The target is a GerMN domain-containing protein from Streptomyces, possibly a single domain of it: MLGAALVACGVQPTGVIDAGEPASGLTRGMRLYYASDTGLRAVPVLDRESGSLDAVMKLLAQGPTAAERREGLTTLLHAPSGYAVTGDGPRVTVELEGPYWAEARDQVTGQLVCTLASFQSVSEAEVRADDVEVTISPGEGPDLGPLRCAEYLDG

The starting binder is a nanobody of 118 residues: EVQLVESGGGLVQPGGSLTLSCAASGFTFEDYGTAWYRQAPGKKRELVAAIVYDGRTKYMDSVKGRFTISRDNAKNSVYLQMNSLRAEDTAVYYCARFYVGGLGIDSWGQGTLVTVSS

Here is the predicted structure of the unmutated complex.
């Protein structure tokens, strides 16, 4: 019988199970990615925004706090109406009523991709930010993506 | 504060030309662009042309070859040269500012009327 457990040899209960990472959502809030002279910078959202993708988009567009701006952070994203953002596990789609003016390599695209990836990884406990794929679907022109946050980070 | 002031609108006959100007002032972030939009009565405001700080341009299909957008960084101004004007080009033309890759428009001007009529 295969019941011969290796437990007797396992006096070393260093399970690789991360007990400090519960499946429930953490209260660490969303991370926002802002532009800077040195590339994208992540900042925590410290309020209780439990959120939606729509709420995250609005926070990103409001821009960095005064303290964060003094550190050289800015937002390149202005989020008026005219878009819809939806997530399904590791996949996020941003649909625009109008054209998308940026290219995949632009920092504003990185702000969008990395911020949405951060949100999905928090709101979907089994989804890693590295695995999130963002597609931007403009009302005019071809889709852009899928894009991953790692493409915008230095290191 | 960002201000956008359009000028150059007026009445012109079909086949004629006009140049619209958009003068910008105020604090701006480095990575922005300027667009011309137009709105005919009863229609949605639509993109006509855009230019970003590095010179990239986009045009709606119906104006390609007839309209040219350009910018003069020394004067903080953007221009729309409109040639071979048609009656369907009649609209209020708005200058607008956006960040490259923005999902929408940061600031709008007040608009300048272009009327193409015999």

The site is mostly loop. One target stretch includes Leu76, Leu77, His78 and Pro80, and another runs from Glu97 to Glu103, taking in Pro99, Tyr100 and Trp101. Asp106 and Glu140 add negative charge, a strand supplies Leu96, and Val108 and Leu112 are helical.

Every structure and binding effect here is inferred by computation, not observed in an experiment. Numbering is sequential along each chain and follows no antibody scheme. Each round modifies the best design so far, called the reference.

Round 1 swaps binder Ala50 to His in CDR2, with Phe98 to Tyr and Gly102 to Ala in CDR3. The variant is predicted to bind about as tightly as the starting design. Neither can be placed reliably on the target, so there are no contacts to compare, and the start remains the reference.

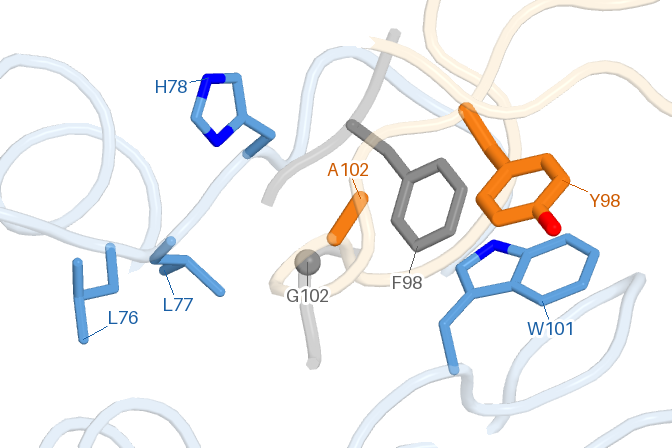
Gly102 to Ala and Phe98 to Tyr, with old side chains gray, new ones orange, and target Leu76, Leu77, His78 and Trp101 blue. Dashes in these pictures mark polar contacts in a single prediction; only those that persist from model to model count as bonds in the text.

Round 2 swaps Gly101 to Leu and Gly104 to Asp in CDR3. Introduced into the reference, they produce no net change in modelled binding. Replacing glycines generally restricts a loop, but no definite pose emerges, and the swaps are dropped.

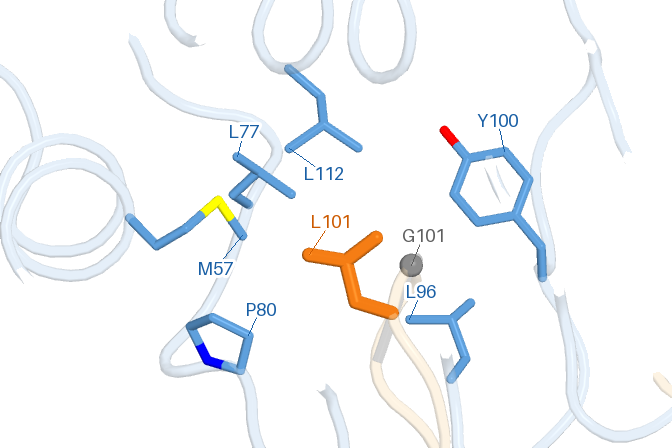
Gly101 to Leu, with the old binder laid onto the new pose, near target Leu77, Pro80, Leu96 and Tyr100.

Round 3 swaps Phe29 to Arg and Asp31 to Val in CDR1, with Ile105 to Leu in CDR3. The computed verdict is neutral. CDR1 becomes more positive, yet the binder's placement stays uncertain, and the reference stands.

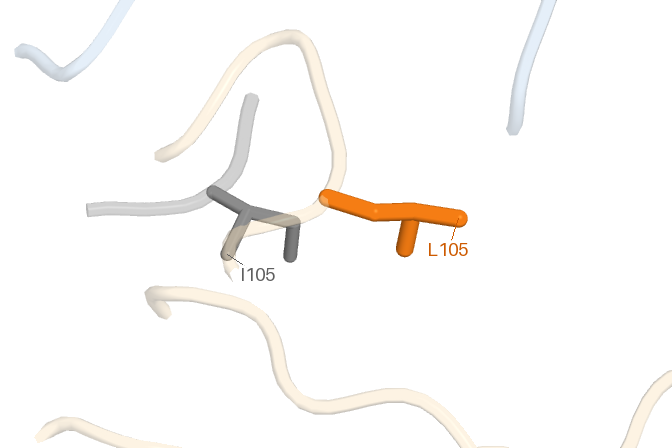
Ile105 to Leu, with no target residue close enough to draw.

Round 4 swaps Val52 to Ile in CDR2, with Tyr99 to Arg and Gly101 to Arg in CDR3. In the prediction, the set seems to favor complex formation strongly. A well-defined pose appears: binder Ile52 lies against target Trp101, binder Arg101 meets target Asp106, and binder Arg99 grazes target His78. A larger aliphatic group suits an indole ring, and arginine suits an acidic neighbor, but no swap can be credited alone. All three enter the new reference.

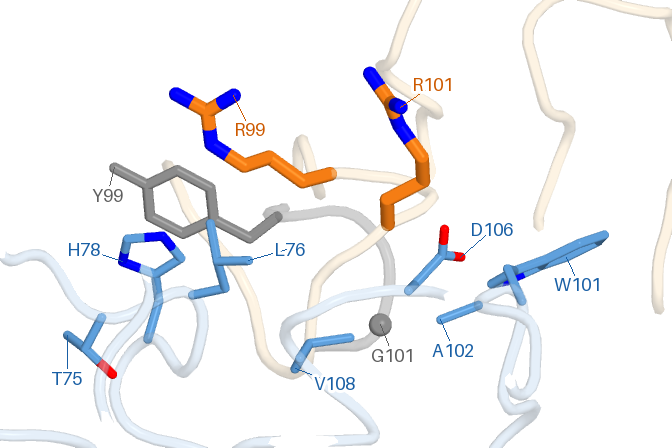
Gly101 to Arg and Tyr99 to Arg, with target Leu76, His78, Trp101 and Asp106.

Round 5 swaps binder Lys58 to Asp, Val100 to Thr and Arg101 to Ser. The variant is predicted to bind far less tightly than the reference. Beforehand, Lys58 in CDR2 rests on target Pro99 and Trp101, and Arg101 on target Asp106. Binder Val100 touches target Trp101 and makes a backbone hydrogen bond to target Ala102. Afterward, no reliable pose remains. Losing positive charge near an acidic surface may contribute, as may making position 100 polar. The set is discarded.

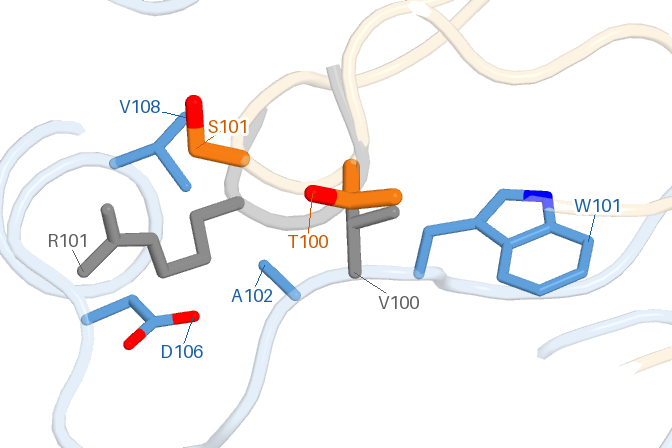
Arg101 to Ser and Val100 to Thr, with target Trp101, Ala102, Asp106 and Val108.

Round 6 swaps binder Ala50 to Val and Val100 to Leu. Together they produce a large loss in predicted binding. Both original residues border target Trp101, Ala50 lightly and Val100 closely, and the variant has no settled pose. Since both swaps add bulk while staying hydrophobic, crowding around the tryptophan is a reasonable inference. Neither is kept.

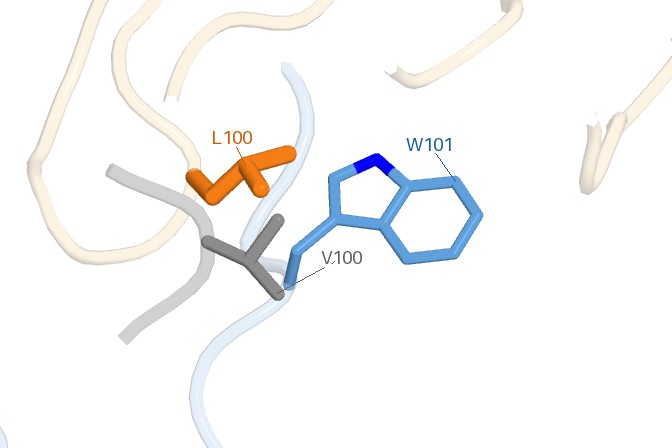
Val100 to Leu beside target Trp101.

Round 7 swaps the binder's own Asp106, in CDR3, to His. The computed verdict is unfavorable. The aspartate brushes target His78, whereas the histidine brushes target Ala79. Binder Arg99 gains packing against target His78, and binder Ile105 a backbone hydrogen bond to target Ser81. However, binder Leu103 loses its backbone bonds to target Leu76 and His78, and binder Arg101 its packing against target Asp106. The loop apparently shifts to a poorer arrangement, and the reference stands.

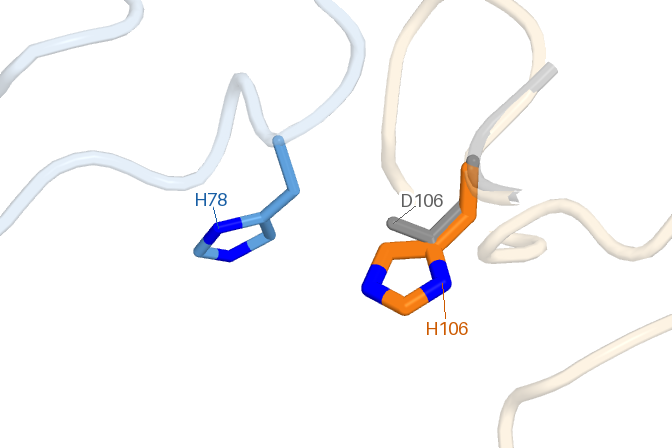
Binder Asp106 to His near target His78, with the old binder laid onto the new pose.

Round 8 swaps binder Ile52 to Val, Tyr59 to Trp and Gly102 to Asp. As modelled, this seems to disfavor complex formation strongly. In the reference, Ile52 leans on target Trp101, Tyr59 skims target Glu140, and Gly102 lies just within reach of target Leu76, Ala102 and Val108. The variant cannot be placed with confidence and is dropped. A carboxylate among those nonpolar groups could be costly, though the other swaps may share the blame.

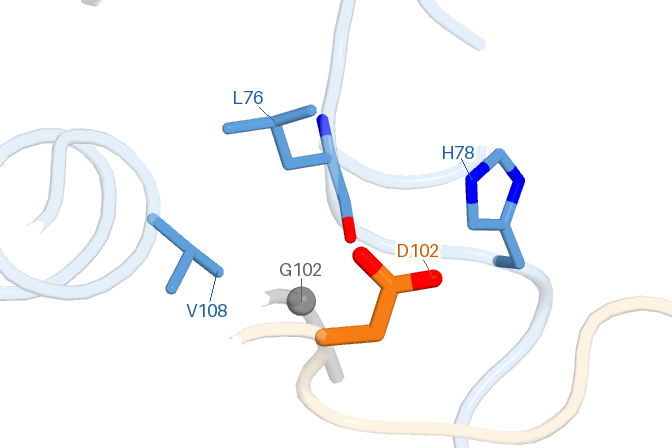
Gly102 to Asp, with the variant laid onto the earlier pose, near target Leu76, His78 and Val108.

Round 9 swaps Val100 to Pro, Arg101 to Phe and Ile105 to Val in CDR3. Binding is expected to be far weaker than in the reference, and the pose becomes uncertain. Proline constrains the backbone and lacks an amide hydrogen, which may upset the pairing of Val100 with target Ala102. Phenylalanine offers target Asp106 no complementary charge, while Ile105 has only a glancing contact with target His78 to lose. None is retained.

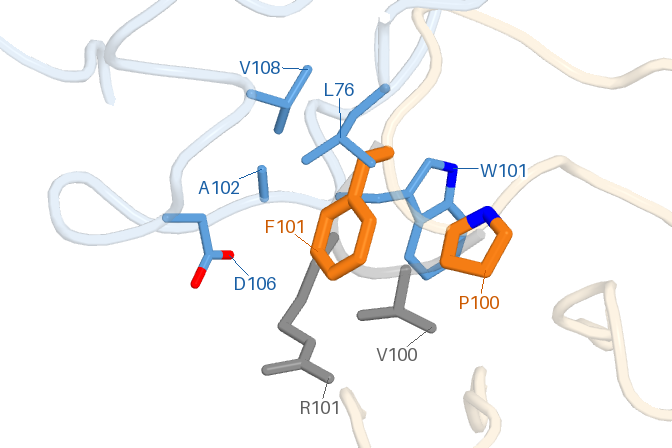
Arg101 to Phe and Val100 to Pro, with target Trp101, Ala102 and Asp106.

Round 10 swaps Tyr59 to Phe in CDR2. It produces essentially no change in predicted binding. Either ring only skims target Glu140, suggesting that the hydroxyl matters little. Binder Arg56 picks up contact with target Trp101 without a net benefit, and the reference keeps its tyrosine.

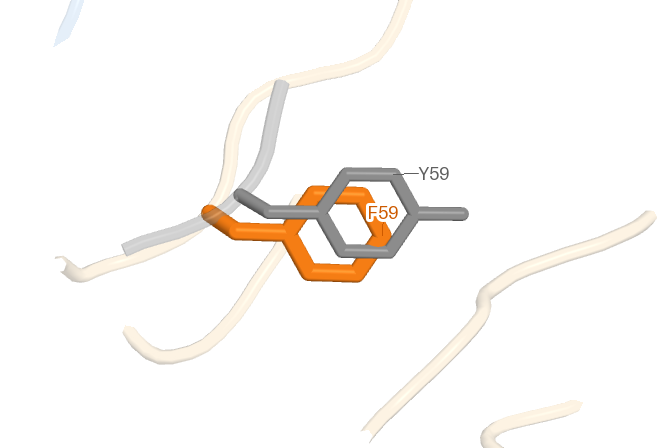
Tyr59 to Phe, with no target residue near enough to be shown.

Round 11 swaps Lys58 to Ser and Tyr59 to Asn in CDR2. The computed verdict is strongly favorable. Ser58 preserves the packing against target Pro99 and Trp101 and adds a hydrogen bond to target Glu140, which Asn59, like the tyrosine, hardly reaches. Binder Arg56 settles onto target Trp101, while binder Leu47 loses its packing against target Pro99. Position 58 may prefer an uncharged side chain despite the nearby glutamate, although the swaps are not separated. Both are carried forward.

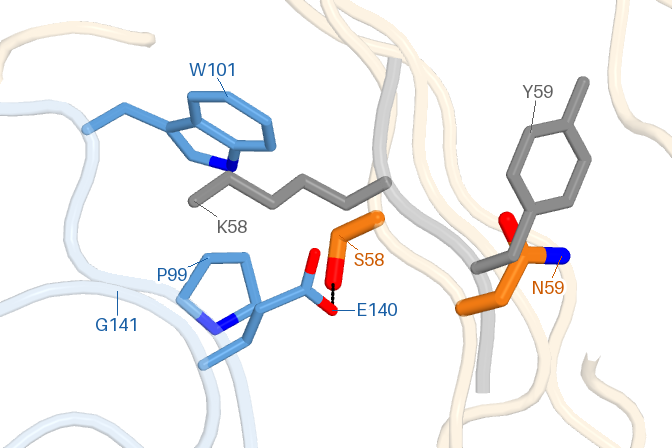
Lys58 to Ser and Tyr59 to Asn, with target Pro99, Trp101, Glu140 and Gly141.

Round 12 swaps Gly104 to His in CDR3. Relative to the new reference, it is predicted to disfavor complex formation strongly. The glycine lightly touches target His78 and Pro80. The histidine presses more fully on His78, but binder Ile105 loses its backbone hydrogen bond to that residue, and binder Asp106 its packing there. The added side chain seems to displace its neighbors, and it is rejected.

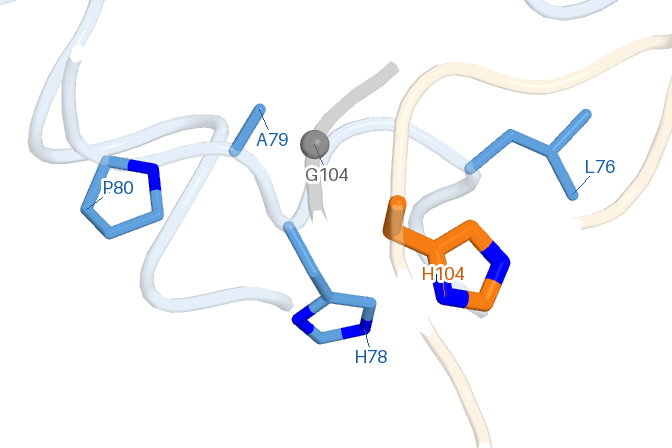
Gly104 to His, with target Leu76, His78, Ala79 and Pro80.

Round 13 swaps binder Gly104 to Ala. The variant is modelled as binding far less tightly than the reference. With just a methyl group added beside target His78 and Pro80, no dependable pose survives. Taken with the histidine result, this suggests that the position has very little room or needs a backbone shape that favors glycine. Gly104 stays.

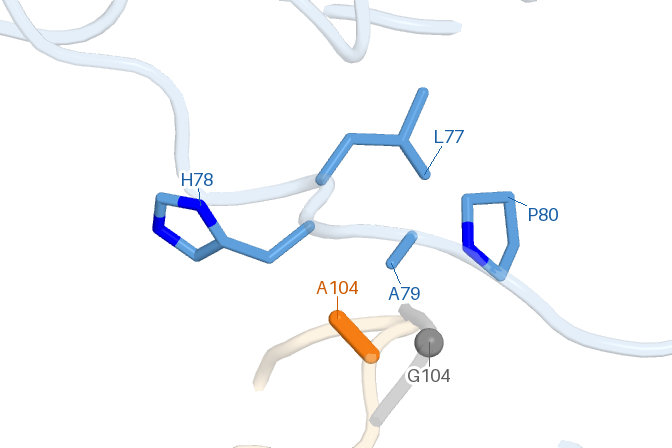
Gly104 to Ala, with target Leu77, His78, Ala79 and Pro80.

Round 14 swaps Val100 to Arg, Leu103 to Gly and Ile105 to Gln in CDR3. They produce a large loss in computed binding. In the reference, Leu103 nestles among target Leu77, Pro80, Leu96 and Tyr100. All three positions also hydrogen bond to the target backbone: Val100 to Ala102, Leu103 to Leu76 and His78, and Ile105 to His78. The variant lacks a clear pose and is dropped. Emptying the hydrophobic patch is a plausible cause, but it is not isolated.

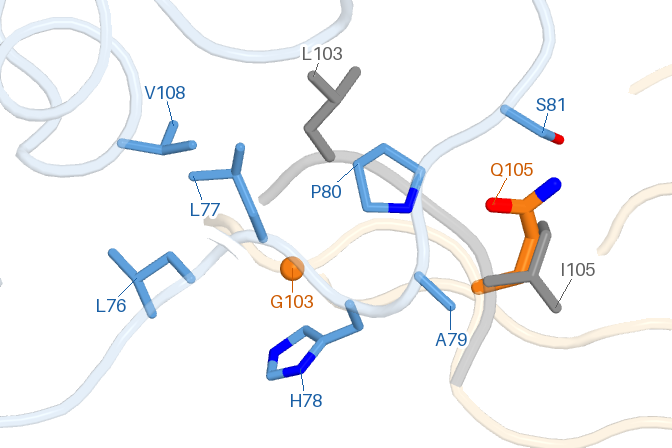
Leu103 to Gly and Ile105 to Gln, with the variant laid onto the earlier pose, near target Leu76, Leu77, His78 and Pro80.

Round 15 swaps binder Ser58 to Lys, Arg101 to Phe and Ile105 to Val. The predicted verdict is strongly unfavorable, with no trustworthy pose. The swaps remove the serine that hydrogen bonds to target Glu140 and the arginine that now forms a salt bridge with target Asp106. They also shorten a residue whose backbone pairs with target His78. Any of these could matter, and the reference is unchanged.

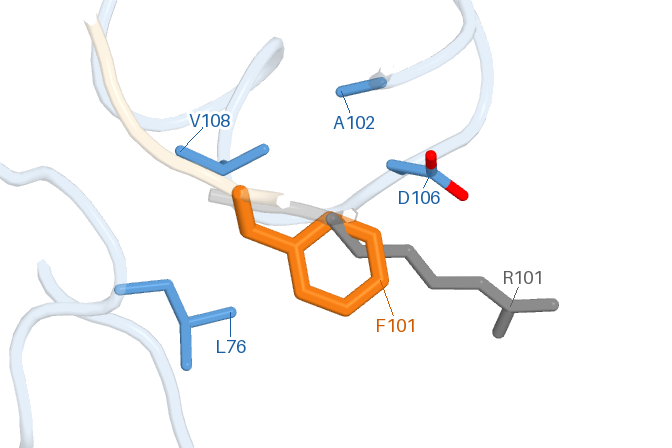
Arg101 to Phe, with target Leu76, Ala102, Asp106 and Val108.

Round 16 swaps Ser58 to Phe in CDR2. In the model, this seems to favor complex formation. The serine's hydrogen bond disappears, but the ring lies against target Gly98 and Glu140 as well as Pro99 and Trp101. Binder Ala50 closes onto target Trp101, and framework Lys64 gains a salt bridge with target Glu140. Broader packing and the new ion pair probably outweigh the lost bond, and the swap is kept.

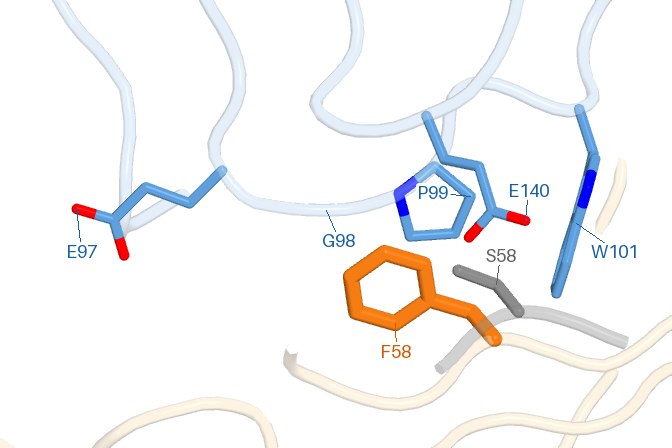
Ser58 to Phe, with target Glu97, Gly98, Pro99, Trp101 and Glu140.

The best design overall is the round 16 variant: EVQLVESGGGLVQPGGSLTLSCAASGFTFEDYGTAWYRQAPGKKRELVAAIIYDGRTFNMDSVKGRFTISRDNAKNSVYLQMNSLRAEDTAVYYCARFRVRGLGIDSWGQGTLVTVSS

It differs from the start by Val52 to Ile, Lys58 to Phe, Tyr59 to Asn, Tyr99 to Arg and Gly101 to Arg. Its interface is confidently modelled, and its predicted binding is far better.

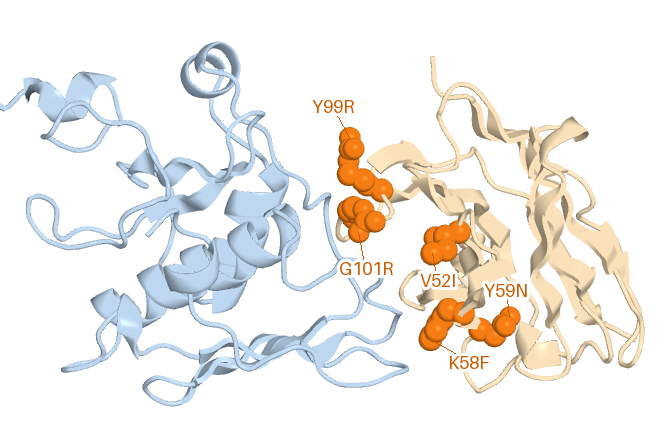
The final complex, with the target pale blue, the binder pale orange and side chains that differ from the start as orange spheres.

The predictions favor a binder that surrounds target Trp101, here with Ala50, Ile52, Arg56, Phe58 and Phe98. At binder position 58, an aromatic ring does best among the residues tried. They also favor positive partners for the target's acids: binder Arg101 for Glu103 and Asp106, and binder Lys64 for Glu140. In CDR3, Leu103 fills the hydrophobic patch and, with Ile105, pairs with the target backbone around His78. Binder Arg99 rests on target Leu76, and binder Asp106 on target His78.

The clearest changes to avoid, each tested alone, are adding a side chain at binder Gly104 and putting histidine at binder position 106. Combined swaps argue more tentatively against enlarging Ala50, replacing Val100 or Arg101, charging Gly102 or removing the Leu103 side chain. Overall, the predictions favor close packing from CDR2, complementary charges and an undisturbed CDR3 backbone.